The target is an ankyrin repeat domain-containing protein from the Bacteroidota/Chlorobiota group, possibly a single domain of a longer chain.

Target sequence: MDRKRFLTSSLLGLSSLVVSPILASQRHMLSDEIPIEVIKEFVTAGHNDLDRVQGMLAKRPFLLHSRYDWGNGDYEEAIEGAAHLGRKDIANYLIEQGARVNLFTLTMLGKKDLVIPILEEYPSLIQAQGPHGFSMLHHAKMGGADAQGIFDYLKEKGLETLKF

Starting design, an 84-residue minibinder: MERPKLSLISAYAAEAEDGDKGVLFMALDRNGRQHYFFIDLDGNLYSSESENGEYDNVTDLKDDYLSFFSKSDLEIIFRILANL

Predicted structure:
């Protein structure tokens, strides 16, 4: 059979609240809200397109901290997309621009002296789930040689899962 | 500026139900639609409209599909594949 079959295990979020639609008044021109499609484009570019990230930030600096919901609470910032694909160039550029840095990004970048003390203090974070369900081990793997020390630490602690 | 027709969103080592190992990757097209692919260790390419379910063998179109990605996206996919 020239077909492959895959099953994904995932935790699906539940919609928890019915919210009354409030129509925006004709005063919505006072809102500096960035359109959701622009946020999606920026977060997408954070995965693979440094030139587009740079160009979009030049036009809209407030995109830097924007977060896209891929569905069911799978929230992602552009720097997190760079992190789980191992794009050190994009991640480092975003850090230079003041992006928030999380444990997964530091793991991919191989910042062992920052990551390991946190995991020793809060061991439950070894099992933390990143964007799309990618584990700490996945991020260490995507960091390659730079993250090898963190990869070995996580394996020694029993983490084998790459994607939850 | 030549934008790729497909933008890589995720890539990871995966194993199909039949035990075939490879890289499962997802990309967005220019319309924001999601496309799922699996490339096995023998270099066969499979595609699907969804992450779960049936993937069709599209190896005959492999060069066309891979040409839709940037060089850096392909380097990520094949680095994962090489480390299996």
């Amino acid at each position: 059979m020239d077909r492959k079959r895959f099953l994904t295990s995932s935790l699906l979020g539940l919609s928890s609240l019915v919210v009354s639609p409030i129509l925006a008044s004709q005063r919505h021109m006072l809102s500096d809200e960035i359109p959701i499609e622009v946020i999606k484009e920026f977060v997408t570019a954070g995965h693979n397109d440094l030139d587009r990230v740079q160009g979009m930030l030049a036009k809209r600096p407030f995109l830097l901290h924007s977060r896209y919901d891929w569905g069911n609470g799978d929230y992602e910032e552009a720097i997190e997309g760079a992190a789980h694909l191992g794009r050190k160039d994009i991640a480092n550029y975003l850090i230079e621009q003041g992006a928030r840095v999380n444990l997964f990004t530091l793991t991919m970048l191989g910042k062992k002296d920052l990551v390991i003390p946190i995991l020793e203090e809060y061991p439950s974070l070894i099992q933390a789930q990143g964007p799309h369900g990618f584990s700490m081990l996945h991020h260490a793997k995507m960091g390659g040689a730079d993250a090898q020390g963190i990869f070995d630490y996580l394996k020694e602690k029993g983490l084998e899962t790459l994607k939850f | 500026m030549e934008r790729p027709k497909l933008s890589l969103i995720s890539a990871y080592a995966a194993e199909a139900e039949d035990g075939d190992k490879g890289v499962l990757f997802m990309a967005l097209d220019r319309n924001g639609r999601q496309h799922y692919f699996f490339i096995d260790l023998d270099g066969n390419l499979y595609s699907s409209e969804s992450e779960n379910g049936e993937y069709d063998n599209v190896t005959d179109l492999k060069d066309d599909y891979l040409s839709f990605f940037s060089k850096s996206d392909l380097e990520i996919i094949f680095r994962i594949l090489a480390n299996l």

The target's site includes helix residues such as Thr44, His47, Leu85 and Met142, strand residue Trp70, and loop residues such as Asn48, Arg87, His132, Phe134 and Lys163. All structures and binding outcomes here are computed predictions, not measurements. Each candidate is built on and compared with the template, the best design up to that point.

## Candidate 1: position 36

The mutation p.Tyr36Trp enlarges a residue in the binder's third strand that has no consistent target contact. From what the model says, it likely diminishes binding. The candidate cannot be placed reliably, and the contacts offer no explanation. The template is unchanged.

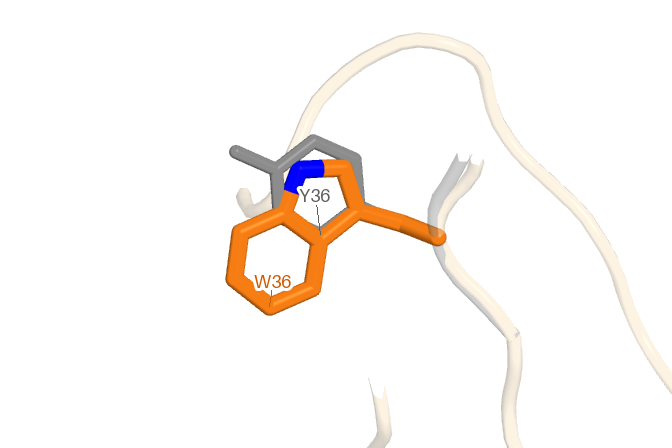
The p.Tyr36Trp variant is laid onto the earlier pose, with the old side chain gray, the new one orange and no target residue (blue in close-ups) near enough to draw. Throughout, dashed lines are the polar contacts of just the one model drawn; a bond that most other predictions lack is treated as absent in the text.

## Candidate 2: position 13

In p.Ala13Pro, proline replaces a first-strand alanine that grazes target Lys141. Checked in silico, it looks like a downgrade, with no dependable pose. Proline lacks a backbone amide hydrogen and restricts the chain's angles, so it may disrupt the strand. Alanine stays.

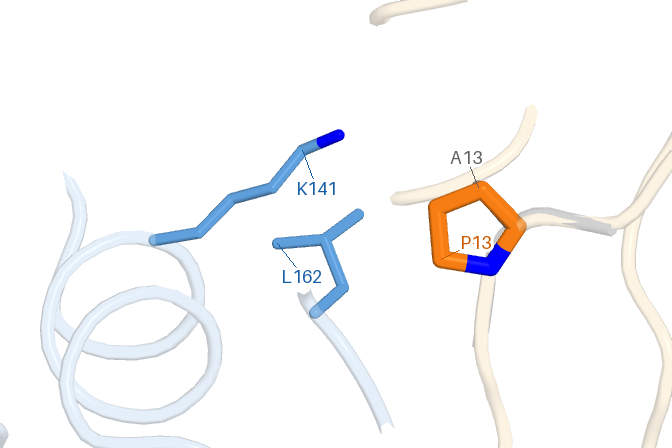
The p.Ala13Pro variant is laid onto the earlier pose near target Lys141 and Leu162.

## Candidate 3: positions 54 and 73

The pair p.Glu54Asp/p.Asp73Ser alters binder Glu54, which forms a salt bridge with target Arg5, and binder Asp73, which rests against and hydrogen-bonds to target Asn48. When it comes to predicted binding, the candidate stays about where the template is. Its pose is too uncertain to show whether the shorter side chains keep those contacts. Neither mutation is adopted.

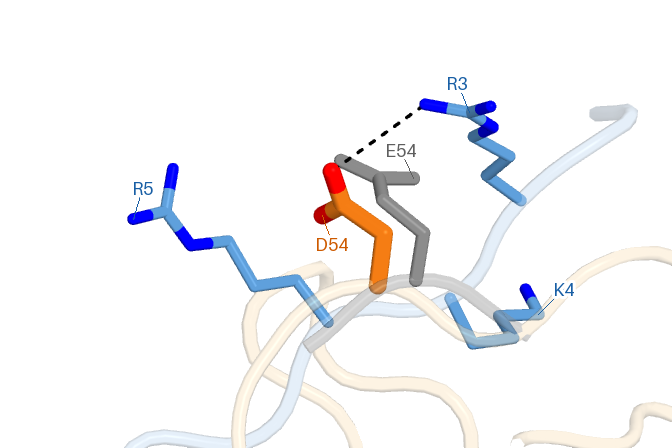
The p.Glu54Asp mutation is shown with target Arg3, Lys4 and Arg5.

## Candidate 4: positions 10, 36 and 73

In p.Ser10Glu/p.Tyr36Trp/p.Asp73Ser, first-strand Ser10 starts against target Phe134, Tyr36 has no regular partner, and Asp73 bonds to target Asn48. The result is likely a far better binder than the template.

Binder Glu10 lies against target His132 and Phe134 and forms a salt bridge with Lys163, while Trp36 just brushes that lysine. Binder Ser73 keeps the hydrogen bond to Asn48, and Ser72 adds another. Backbone bonds from binder Leu8 and Ile9 to target Asn48 and His47 are lost. Glutamate plausibly helps by laying its methylenes along the rings and bringing a negative charge to the lysine, though this candidate alone cannot apportion credit. All three mutations enter the template.

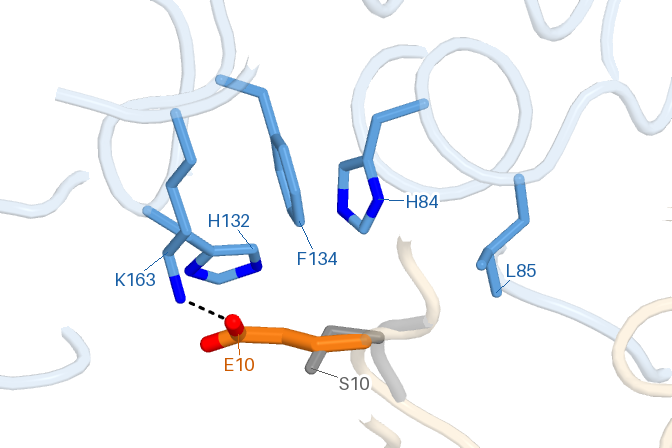
The p.Ser10Glu mutation is shown with target His84, Leu85, His132, Phe134 and Lys163.

## Candidate 5: positions 18 and 24

The mutations p.Asp18Asn/p.Leu24Phe replace binder Asp18, salt-bridged to target Lys4, and Leu24, which leans on target Phe6. From what the model says, they likely diminish binding. Asn18 only skims Lys4, Phe24 still meets Phe6, and binder Glu51 gains a hydrogen bond to target Thr8. The lost charge pair may be the cost, but the larger ring is not tested separately. Both are dropped.

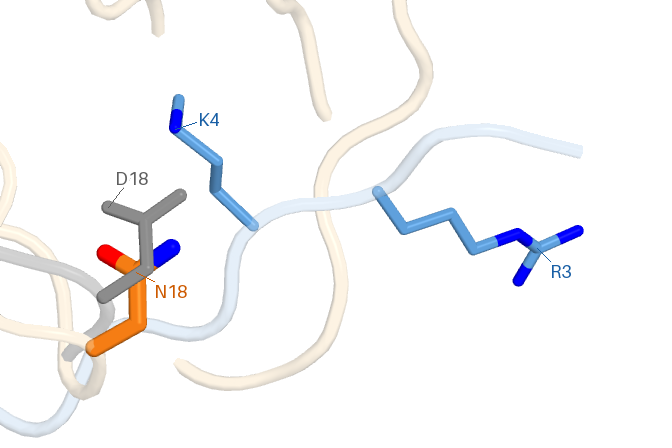
The p.Asp18Asn mutation is shown with target Arg3 and Lys4.

## Candidate 6: positions 2, 3 and 10

In p.Glu2Asp/p.Arg3Gln/p.Glu10Asp, binder Glu2 has no lasting contact, Arg3 lies against the like-charged target Arg52, and Glu10 meets target His132, Phe134 and Lys163. Checked in silico, the set looks like a downgrade.

Asp2 remains unengaged, Gln3 leaves Arg52, and Asp10 keeps the same partners, including the salt bridge. The shorter acid may fit less well, or the arginine contact may be useful despite its charge. The contacts do not settle this, and the template stands.

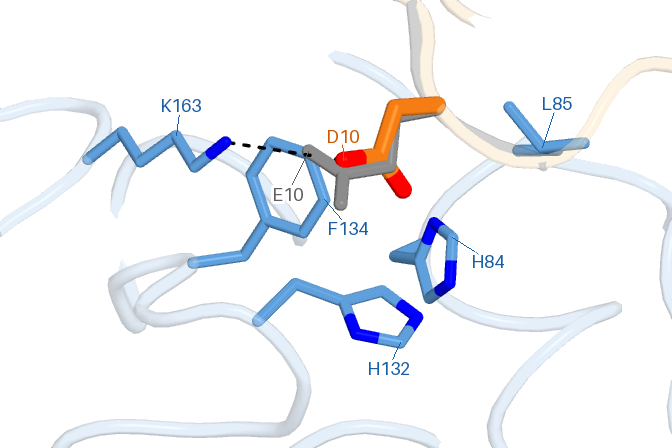
The p.Glu10Asp mutation is shown with target His84, Leu85, His132, Phe134 and Lys163.

## Candidate 7: position 1

The mutation p.Met1Gln replaces the binder's first residue, which rests on target Asp51. Here, predicted binding gets better. Gln1 makes no persistent contact, so no new interaction explains the gain, although a polar residue may suit an exposed chain end. This becomes the template.

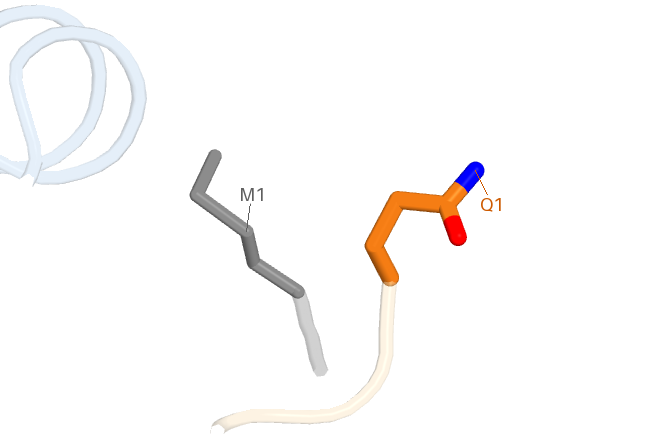
For p.Met1Gln, the old binder is laid onto the new pose, with no target residue near enough to draw.

## Candidate 8: positions 10, 61 and 84

The set p.Glu10Ser/p.Leu61Gln/p.Leu84Ala replaces the binder glutamate that spans target His132, Phe134 and Lys163, plus two loop leucines with no stable target contact. It is likely a far poorer binder than the template.

Ser10 only brushes target His84, Leu85 and Phe134, and the salt bridge is gone. New backbone bonds from binder Ile9 to target His47 and binder Gly32 to target Lys40 evidently do not compensate. Position 10 is the natural suspect, though the leucines could matter to the fold. None is kept.

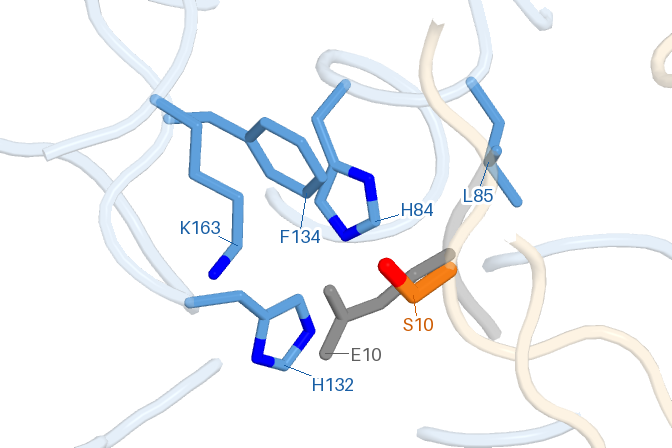
The p.Glu10Ser mutation is shown with target His84, Leu85, His132, Phe134 and Lys163.

## Candidate 9: positions 9, 11 and 72

In p.Ile9Tyr/p.Ala11Trp/p.Ser72Thr, binder Ile9 sits against target Thr44 and His47. Binder Ala11 lightly touches target His84, Leu85, Phe134, His138 and Met142, and Ser72 bonds to target Asn48. From what the model says, the set likely diminishes binding greatly.

No trustworthy pose emerges. Two large rings may overcrowd the strand's contact face, especially where alanine is already surrounded, but no mutation is isolated. The template is retained.

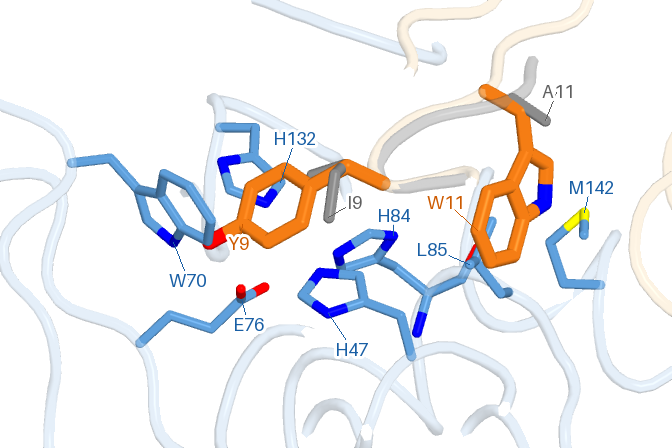
The p.Ile9Tyr/p.Ala11Trp variant is laid onto the earlier pose near target His47, Trp70, His84, Leu85, His132 and Met142.

## Candidate 10: positions 10 and 28

The pair p.Glu10Leu/p.Leu28Ile changes binder Glu10, the partner of target Lys163, and second-strand Leu28, which contacts target Trp70. Checked in silico, it looks like a large downgrade.

Leu10 still meets target His132 and Phe134 but cannot form the salt bridge, and Ile28 meets Thr44 instead of Trp70. The binder shifts, losing the serine bonds to target Asn48 while gaining a backbone bond there and contacts with target Lys4 and Phe6. Hydrophobic contact alone seems insufficient at position 10, though Ile28 may share the blame. Both are discarded.

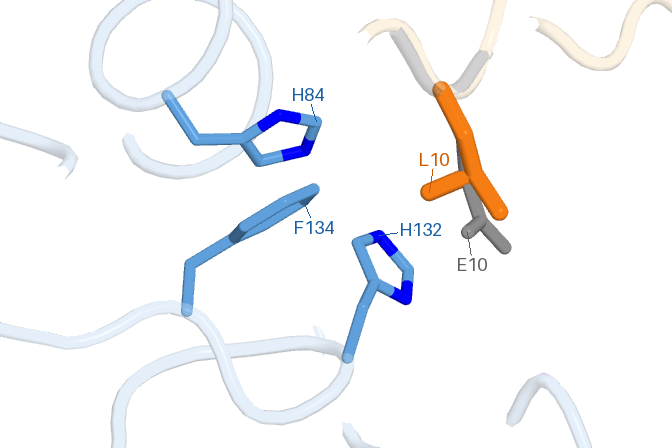
For p.Glu10Leu, the old binder is laid onto the new pose beside target His84, His132 and Phe134.

## Candidate 11: position 10

On its own, p.Glu10Ser removes the binder side chain touching target His132, Phe134 and Lys163. With this mutation, predicted binding gets far worse.

Ser10 keeps only Phe134, the pose moves, and binder Ile9 regains its backbone bond to target His47. This isolates glutamate's contribution, which probably reflects both reach and charge. It also suggests that serine here could account for candidate 8's decline. Glu10 stays.

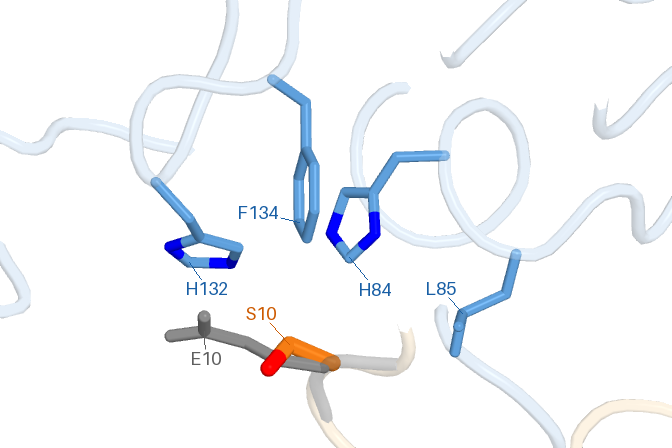
For p.Glu10Ser, the old binder is laid onto the new pose beside target His84, Leu85, His132 and Phe134.

## Candidate 12: positions 24 and 46

The pair p.Leu24Lys/p.Tyr46Arg places positive charges in the binder's second and fourth strands, at positions with no regular target contact in the current template. It is likely a better binder than that template.

Neither new residue engages the target, but binder Glu51 now nestles against target Lys163. The effect appears indirect and cannot be assigned to either mutation. Both are carried forward.

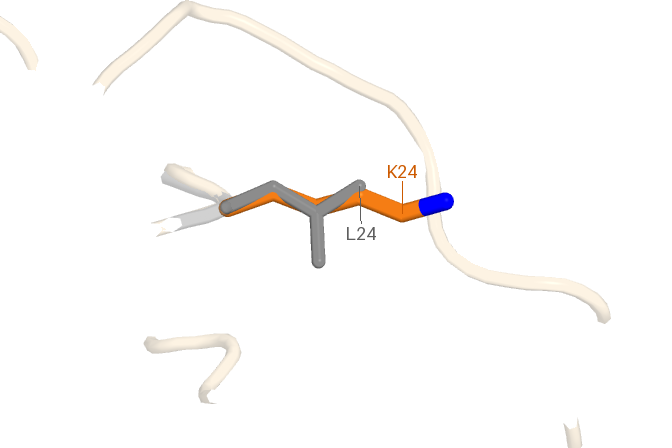
The p.Leu24Lys mutation is shown with no target residue near enough to draw.

## Candidate 13: positions 10, 12 and 51

In p.Glu10Leu/p.Tyr12Pro/p.Glu51Leu, both binder glutamates start with salt bridges to target Lys163, and Tyr12 lies against that lysine and target Phe134. From what the model says, the set likely diminishes binding severely.

The model finds no reliable placement. Stripping the lysine of its acidic partners and putting proline in a strand are both plausible causes. The template is unchanged.

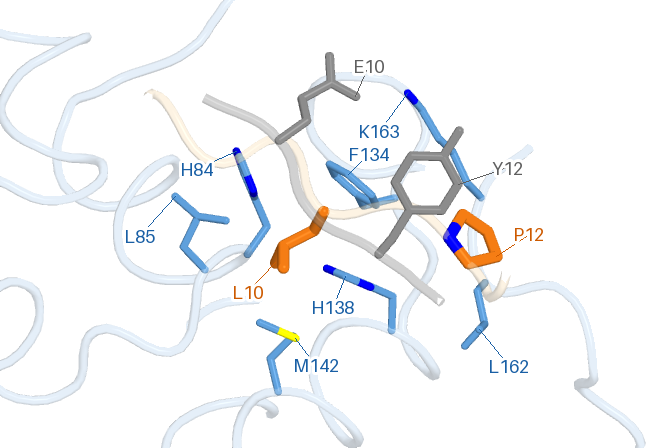
The p.Glu10Leu/p.Tyr12Pro variant is laid onto the earlier pose near target His84, Leu85, Phe134, His138 and Lys163.

## Candidate 14: positions 8, 9 and 73

The set p.Leu8Trp/p.Ile9Tyr/p.Ser73His alters binder Leu8 against target Leu85, binder Ile9 against target Thr44, His47 and Trp70, and binder Ser73, bonded to target Asn48. Checked in silico, it looks like a major downgrade.

The pose is unresolved, perhaps because three rings cannot fit where smaller residues sat. Tyr9 also appears in candidate 9, but is never tested alone. None is adopted.

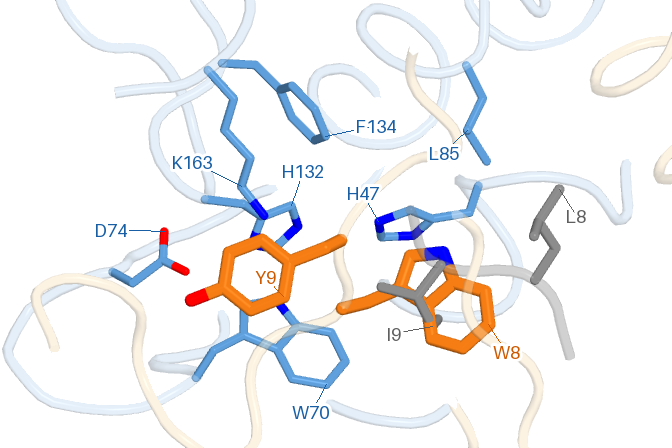
The p.Leu8Trp/p.Ile9Tyr variant is laid onto the earlier pose near target His47, Trp70, Leu85, His132 and Phe134.

## Candidate 15: position 76

The mutation p.Ile76Lys replaces a residue in the binder's second helix that rests against target Leu85 and Arg87. Predicted binding gets far worse, and no credible pose remains. Lysine probably gives up hydrophobic contact with the leucine while bringing positive charge beside the arginine. Isoleucine stays.

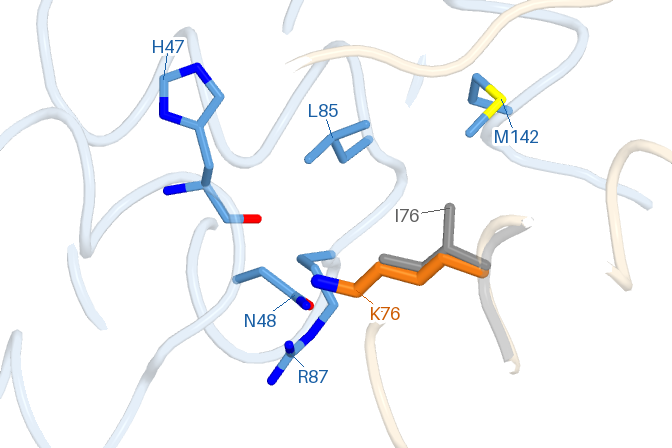
The p.Ile76Lys variant is laid onto the earlier pose near target His47, Asn48, Leu85, Arg87 and Met142.

## The resulting design

Candidate 12 is the best overall, carrying p.Met1Gln/p.Ser10Glu/p.Leu24Lys/p.Tyr36Trp/p.Tyr46Arg/p.Asp73Ser. It is predicted to bind far better than the start, with a confidently modelled interface.

Final sequence: QERPKLSLIEAYAAEAEDGDKGVKFMALDRNGRQHWFFIDLDGNLRSSESENGEYDNVTDLKDDYLSFFSKSSLEIIFRILANL

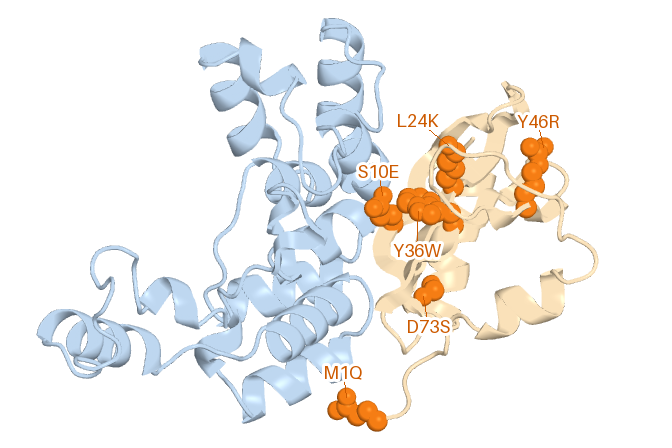
The whole final complex shows the target in pale blue, the binder in pale orange and side chains that differ from the start as orange spheres.

## What the target wants

The predictions favor glutamate at binder position 10, lying along target His132 and Phe134 and pairing with Lys163. Binder Tyr12 and Glu51 complete that cluster. They also favor a hydrophobic Ile76 against target Leu85 and Arg87. Positions 10 and 76 have the clearest support, from single mutations.

The rest of the modelled interface uses medium-sized aliphatic residues: binder Leu8 on target Leu85, Ile9 on Thr44, His47 and Trp70, Leu28 on Trp70, and Ile80 on Met142. Small polar residues at binder positions 72 and 73 hydrogen-bond to target Asn48. Polar or basic residues at positions 1, 24 and 46 accompany predicted gains without binding the target directly.

The predictions argue against serine at position 10, lysine at 76 and proline in the first strand. Leucine at 10 and bulky rings at 8, 9, 11 or 73 also look unfavorable, though they are tested only in combinations.